Biochemist: This site mixes exposed aromatic rings with many carboxylates, so a binder has to cover greasy surface without stranding charges. Our target is a DUF6985 domain-containing protein from Paenibacillus.

Target sequence: MTKQILDLTLDEFGYKGMINLPVWNEFTSNSDDVYEVNFGGDINSPLLSELRDTYDFIVSNQEEIKNVILQELFEEYSGFQAKYCDDEDDEFMPDLTCVNDLKPLISLARVHILDVIKDGIAYIGFEFDCSWDEEHGFGVMLFKNEVVAMGGSDSSFLSWIANDHLNESSDSN

The starting minibinder has 66 residues: GIVVPRSQLGRMYALVERALKAGVHIDVRAEPDEDDPDYDFYDVEIEGKVYYFRANREVFEALLAR

Folding the sequences together gives this model.
């Protein structure tokens, strides 16, 4: 039986491919609708069906995912300003009046689909370049459309962030 | 050796995690980044291949301890 196949590359680091996310057009340094997507998990086996399902989830829900990322960043922005910004140099983190003011400040770089599964769906990382930390970037961990963590780019791919969230939700029940 | 840029750091971490899970020996050498004290330059050897990358010290040490 031939399944519909993502156009994936496999190397010693894992599976990778491209993901079509046109909702991010205005938040990228390039006019390309496609972004790198990296997959966690065992490299000696075919890609898990849960990771394929997560890829499809991201594509199908990209507008809502974008909206929750931007809204959460907008809400936490003053905290990032306090951490990264000198009061005398606000061109890298100007005060915001609305979510769309974030457009010149961040650029989607790549997506991570982690090998941490909850209810048949994997945790997702979105990794950005950002104006306030060109060297280290900005990252978001999600479960579906819930923001799990937000911080430097490492927040978009650290598996223990996802595992801690999974374990806390299991222990709560 | 293989130079791993920041854009591929997540994939480098995945490789390290798989090696740890499999019980594969990992040789780690680190030198501090003098420009940013939170970061090290790593020289990591796994099964005869050497990987060079820069990473947050606290994060990478936590990765190795898991």
């Amino acid at each position: 039986m031939t399944k519909q196949i993502l156009d994936l590359t496999l190397d010693e680091f894992g599976y990778k491919g491209m993901i079509n996310l046109p909702v991010w057009n205005e938040f990228t340094s390039n006019s390309d609708d496609v972004y790198e997507v990296n997959f966690g998990g065992d490299i000696n086996s075919p890609l898990l069906s849960e990771l394929r399902d997560t890829y499809d989830f991201i594509v199908s829900n990209q507008e809502e995912i974008k909206n929750v990322i931007l809204q959460e960043l907008f809400e936490e922005y003053s905290g990032f300003q306090a951490k990264y910004c000198d009061d005398e140099d606000d061109e890298f983190m100007p005060d915001l009046t609305c979510v769309n003011d974030l457009k010149p400040l961040i650029s989607l770089a790549r997506v991570h689909i982690l090998d941490v599964i909850k209810d048949g769906i994997a945790y997702i990382g979105f990794e950005f370049d950002c104006s306030w930390d060109e060297e280290h970037g900005f990252g978001v961990m999600l479960f579906k459309n819930e923001v799990v963590a937000m911080g430097g780019s490492d927040s978009s791919f650290l598996s223990w962030i996802a595992n801690d969230h999974l374990n806390e939700s299991s222990d709560s029940n | 050796g293989i130079v791993v840029p920041r854009s591929q750091l997540g994939r480098m971490y995945a490789l390290v995690e798989r090696a740890l899970k499999a019980g594969v020996h990992i040789d780690v050498r680190a030198e501090p980044d003098e420009d940013d004290p939170d970061y090290d330059f790593y020289d990591v050897e796994i099964e005869g291949k050497v990987y060079y990358f820069r990473a947050n010290r606290e994060v990478f040490e936590a990765l190795l301890a898991r």

Structural biologist: All the structures and effects we discuss are computed predictions, judged at the interface, and none is measured.

Biochemist: If H25A were the only difference from the starting design, would binding remain the same?

Structural biologist: Yes, it is predicted to stay about the same. Binder residue 25 sits in a loop and makes no lasting target contact as either histidine or alanine. The parent sequence, our best so far, is unchanged.

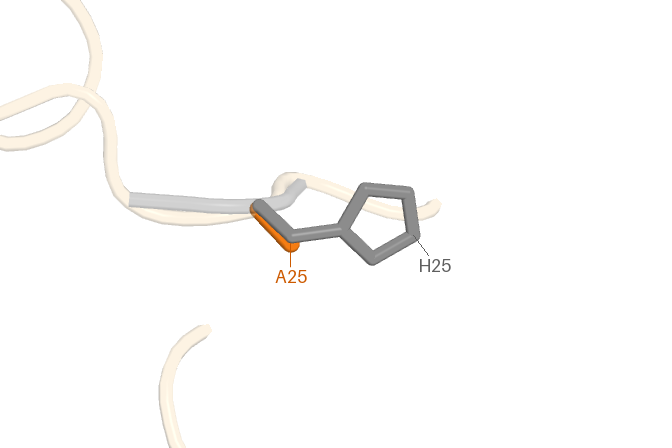
H25A has no target residue close enough to draw; close-ups show old side chains in gray, new ones in orange and target residues in blue. Each close-up shows one of several predicted models, with close polar atoms joined by dashes; the text counts only contacts that most of the models share.

Biochemist: Does L15Y/R54K give the target a stronger partner than the parent sequence?

Structural biologist: Yes, a stronger one in the prediction, and both substitutions carry forward. In binder helix 1, Tyr15 lies against target Glu12 and Phe13, as leucine does. In strand 3, Lys54 keeps the salt bridge to target Glu135 but loses arginine's hydrogen bond to His136. The ring may cover Phe13 better, though neither substitution can be credited alone.

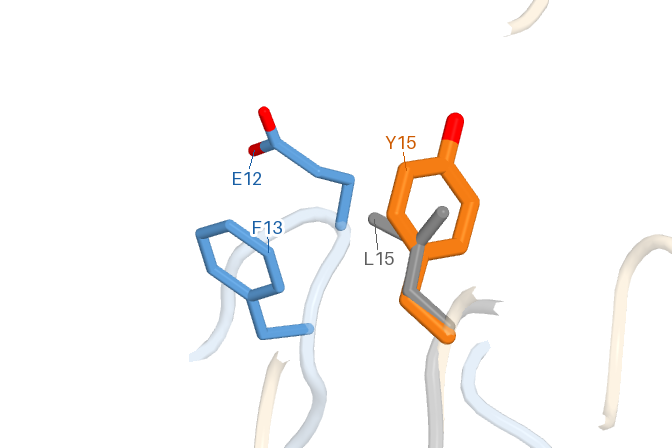
L15Y with target Glu12 and Phe13.

Biochemist: Would you expect R11H/R18N to help the binder engage the target?

Structural biologist: No, it should hinder engagement greatly. Both sit in helix 1. His11 finds new backbone hydrogen bonds but loses the salt bridge to target Asp11. Asn18 gives up arginine's contacts with the target's Glu12 and Phe13 backbone and Ile43. These shorter, largely neutral side chains probably suit the acidic loops poorly.

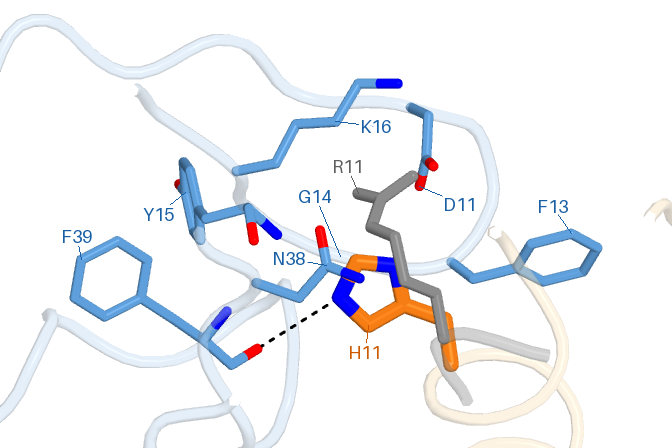
R11H with target Asp11, Phe13, Gly14, Tyr15 and Asn38.

Biochemist: How does A62E affect the thermodynamic favourability of binding?

Structural biologist: It is essentially unaffected in the model. In helix 2, alanine and glutamate both rest against target Trp160, so the charge seems to add nothing. We keep alanine.

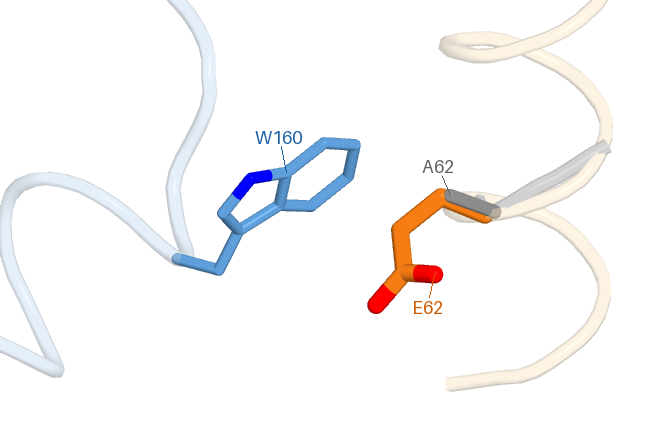
A62E with target Trp160.

Biochemist: Does the R18Y/D36H/R66A variant bind more tightly than the parent sequence?

Structural biologist: No, it is predicted to bind far less tightly. Tyr18 touches target Asp42 and Ile43 and hydrogen-bonds to Asn44, but loses arginine's backbone bonds. In a binder loop, His36 removes a repulsion with target Glu135 but also a hydrogen bond to His136. Terminal Ala66 lets go of target Trp160. Any of these losses could matter.

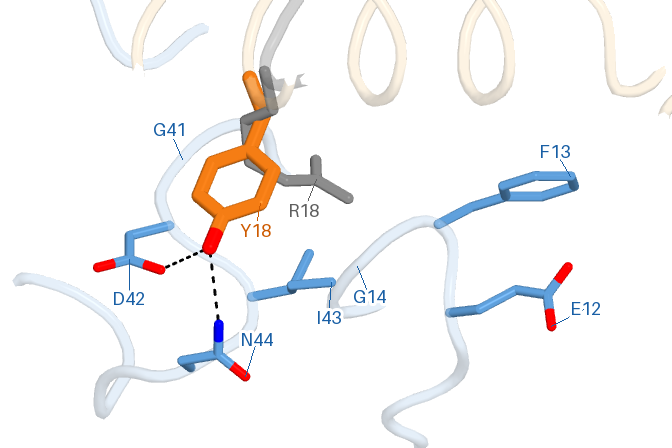
R18Y with target Glu12, Phe13, Asp42, Ile43 and Asn44.

Biochemist: How would binding shift if the binder took on R11K/A14K/N56H?

Structural biologist: It would likely weaken a great deal. Lys11 keeps the charge yet loses the bonds to target Asp11 and the Gly14 backbone, suggesting that arginine's branched guanidinium matters. Nearby, Lys14 gains a salt bridge to target Asp115, while residue 56 in strand 3 only grazes target Asp154 either way. The new ion pair does not rescue the combination.

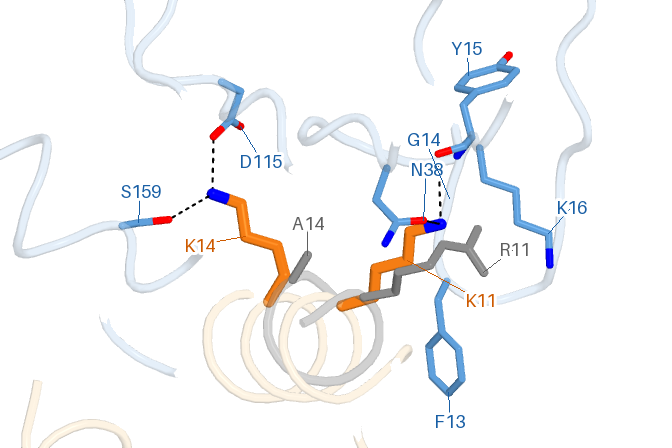
R11K/A14K with target Phe13, Gly14, Tyr15, Asn38 and Asp115.

Biochemist: With R6M/Q8M/L63T as the only difference, would binding remain the same?

Structural biologist: No, it is predicted to increase, and this becomes the parent sequence. In helix 1, Met6 surrenders arginine's salt bridges to target Glu127 and Asp129, while Met8 trades a hydrogen bond to target Glu36 for packing on Phe13. In helix 2, Thr63 hydrogen-bonds to target Trp160, where leucine packs. Binder Arg66 also gains a salt bridge to target Asp164. These gains may outweigh ion pairs that are costly to desolvate, but no single cause is isolated.

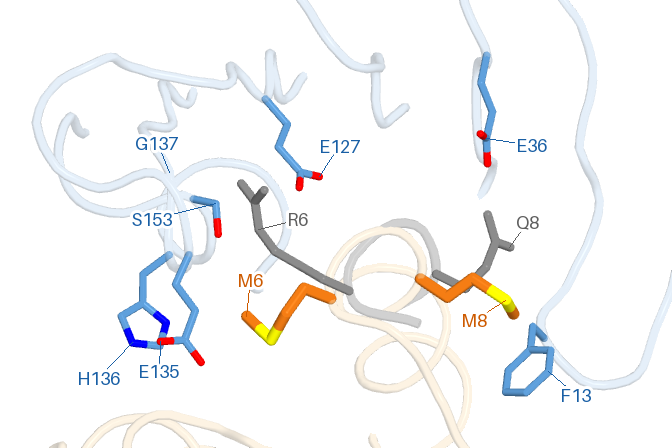
R6M/Q8M with target Phe13, Glu36, Glu127, Glu135 and His136.

Biochemist: Does S7N give the target a stronger partner?

Structural biologist: No, the prediction is an equivalent one, so serine stays. This helix 1 residue hydrogen-bonds to target Arg110 through its backbone, which asparagine can do too.

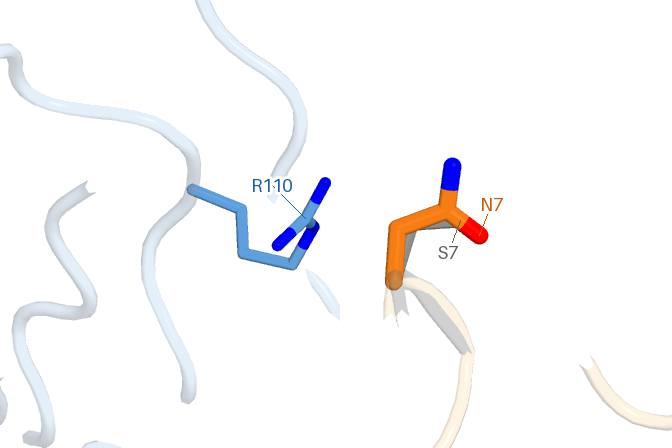
S7N with target Arg110.

Biochemist: Would you expect L9M/G10Y/Y39H to help engagement?

Structural biologist: No, it should hinder it severely. In helix 1, Tyr10 reaches target Glu36, Asn38, Arg110, His112 and Phe157, where glycine scarcely touches anything. But Met9 loosens leucine's hold on Phe157, and binder residues 7, 8 and 11 lose contacts. In strand 2, His39 stays against target His136 and adds a hydrogen bond. I suspect the new tyrosine wedges the helix out of position.

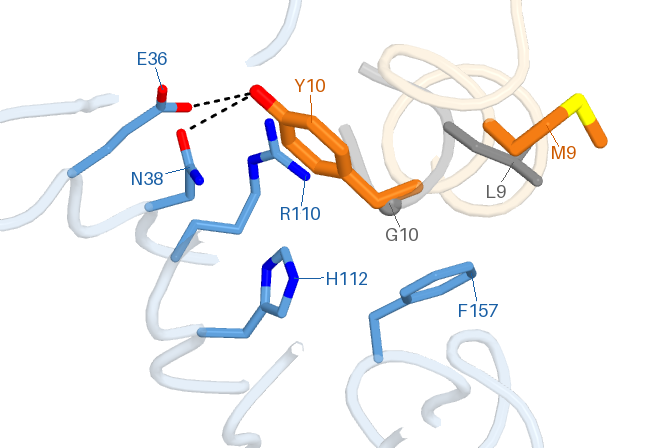
G10Y/L9M with target Glu36, Asn38, Arg110, His112 and Phe157.

Biochemist: What does A14L do to the favourability of binding?

Structural biologist: The computed favourability hardly moves. Alanine in helix 1 brushes target Phe13, whereas leucine reaches Gly40. There seems to be room but little reward, and alanine stays.

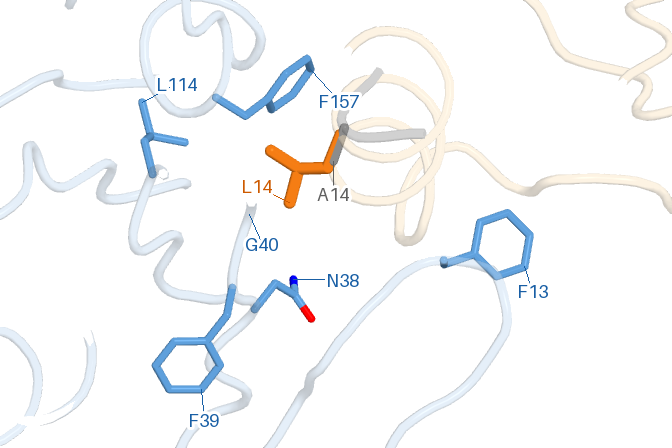
A14L with target Phe13 and Gly40.

Biochemist: Does L9I/R18H/K54R bind more tightly than the parent sequence?

Structural biologist: No, less tightly in the model. Ile9 still meets target Phe157, and Arg54 still pairs with target Glu135. His18 touches target Asp42 but loses the Glu12 backbone bond and the Ile43 contact. That makes position 18 the likeliest cause, though not an isolated one.

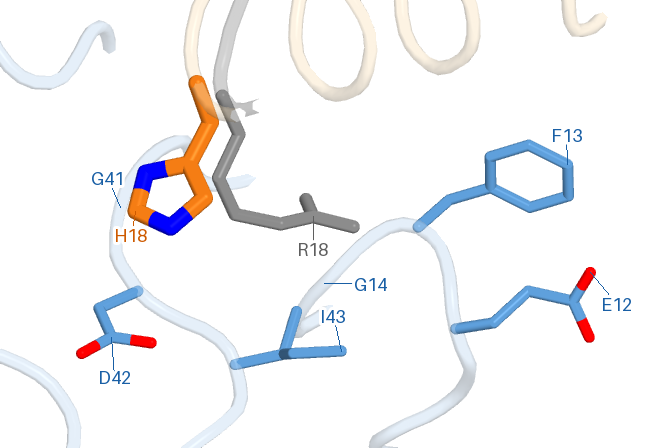
R18H with target Glu12, Asp42 and Ile43.

Biochemist: How would binding shift with R11Y/E17Q?

Structural biologist: It would likely weaken sharply, but the model cannot place this binder reliably, so its new contacts are unknown. In the parent sequence, Arg11 engages target Asp11, Phe13, Gly14, Lys16 and Asn38, and Glu17, also in helix 1, hydrogen-bonds to target Ser159. Tyrosine cannot supply that arginine's salt bridge, which may be part of the trouble.

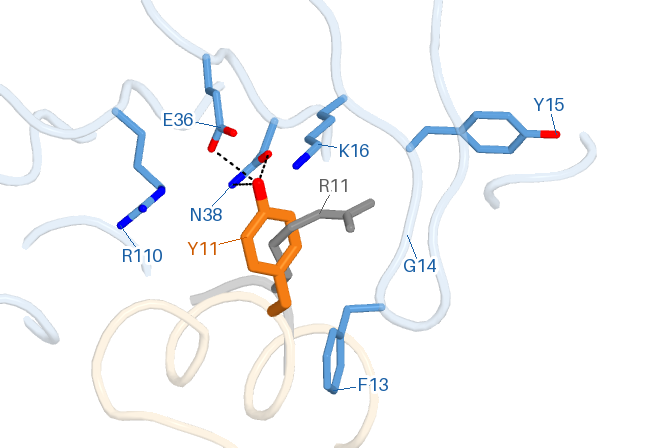
R11Y with target Phe13, Gly14, Lys16 and Asn38.

Biochemist: If Y13F were the only difference, would binding remain the same?

Structural biologist: Yes, it should be about the same. Either ring in binder helix 1 lies against target Phe157 and Leu158, so the hydroxyl looks dispensable. The parent sequence keeps tyrosine.

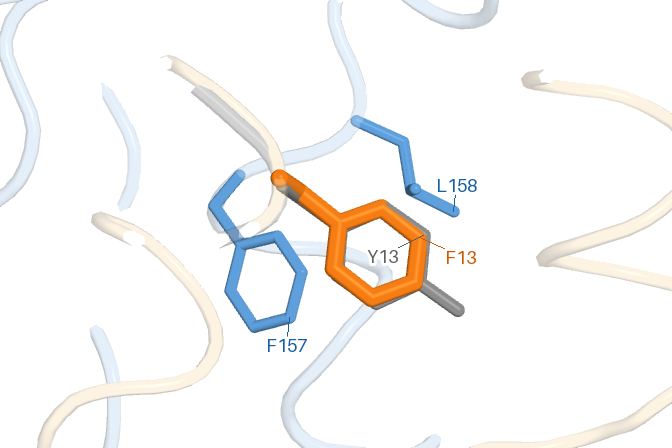
Y13F with target Phe157 and Leu158.

Biochemist: Does G10Y/V59I/R66K make a stronger partner?

Structural biologist: No, a much weaker one is predicted. Ile59 in helix 2 adds contact with target Trp160, while Lys66 stays on that ring but loses the salt bridge to Asp164. Tyr10 makes the same contacts as before, and binder residues 7, 8 and 11 again lose theirs. That repetition in different company supports crowding at position 10.

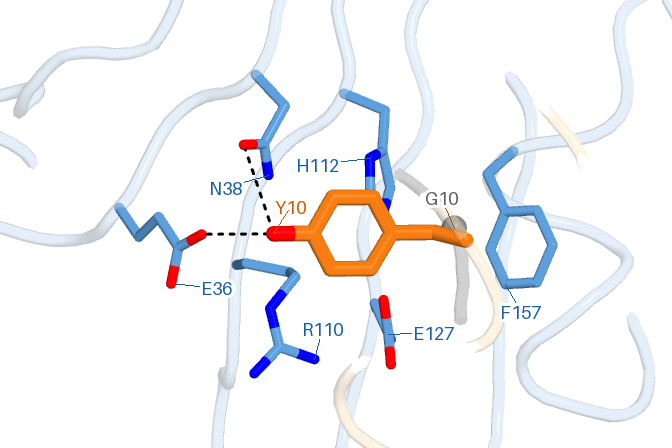
G10Y with target Glu36, Asn38, Arg110, His112 and Phe157.

Biochemist: Would you expect V59A to help engagement?

Structural biologist: Yes, it should help, and it joins the parent sequence. Valine touches target Asp154 and Leu158. Alanine keeps Leu158, leaves Asp154 and hydrogen-bonds through its backbone to target Trp160, although binder Thr63 loses its own bond there. Binder Lys21 also gains a salt bridge to target Asp115. The smaller side chain may let the binder settle more comfortably.

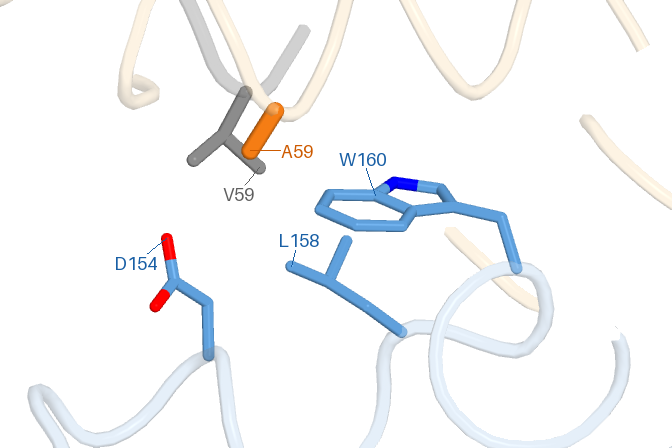
V59A with target Asp154, Leu158 and Trp160.

Biochemist: How does R18D/Y51L/A59D affect the favourability of binding?

Structural biologist: It falls steeply in the prediction. Asp18 loses arginine's contacts and sits near target Asp42, while Asp59 keeps alanine's but approaches target Asp154. In strand 3, Leu51 still touches target Phe13 but lacks tyrosine's hydrogen bond to Glu12, and binder Lys49 loses its salt bridge to that glutamate. Repulsion between carboxylates probably contributes.

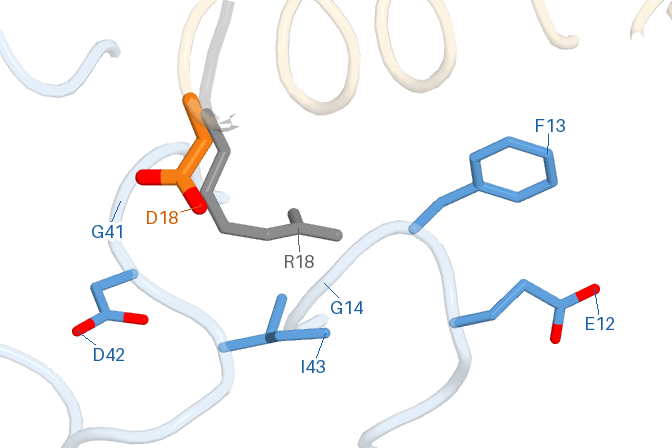
R18D with target Glu12, Asp42 and Ile43.

Biochemist: Which design is best overall?

Structural biologist: The one carrying R6M/Q8M/L15Y/R54K/V59A/L63T. Its interface is confidently modelled, and its predicted binding is far better than the starting design's.

Final sequence: GIVVPMSMLGRMYAYVERALKAGVHIDVRAEPDEDDPDYDFYDVEIEGKVYYFKANREAFEATLAR

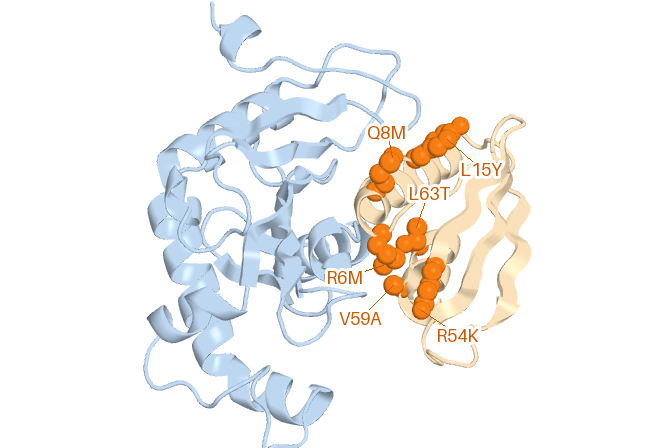
The whole final complex, with the target pale blue, the binder pale orange and side chains that differ from the start as orange spheres.

Biochemist: So what does this target want from a binder?

Structural biologist: The predictions favor covering its aromatic residues with hydrophobic side chains. Binder Met8, Tyr15 and Tyr51 surround target Phe13, while Leu9 and a ring at binder position 13 cover Phe157. Small, uncharged Ala59 fits beside target Leu158 and Trp160.

They also favor long, positive side chains along the acidic surface, especially binder Arg11 and Arg18. Every round replacing either fares worse, though always with other substitutions present. Binder Lys21, Lys49, Lys54 and Arg66 pair with target Asp115, Glu12, Glu135 and Asp164, respectively. Binder positions 7, 14, 25 and 62 tolerate the substitutions tried singly.

The predictions argue against a bulky ring at binder Gly10 and against carboxylates at binder positions 18 and 59. Extra contacts alone are a poor guide: the salt bridges of binder Arg6 can be given up, and a new contact is worth little if it appears to unseat helix 1.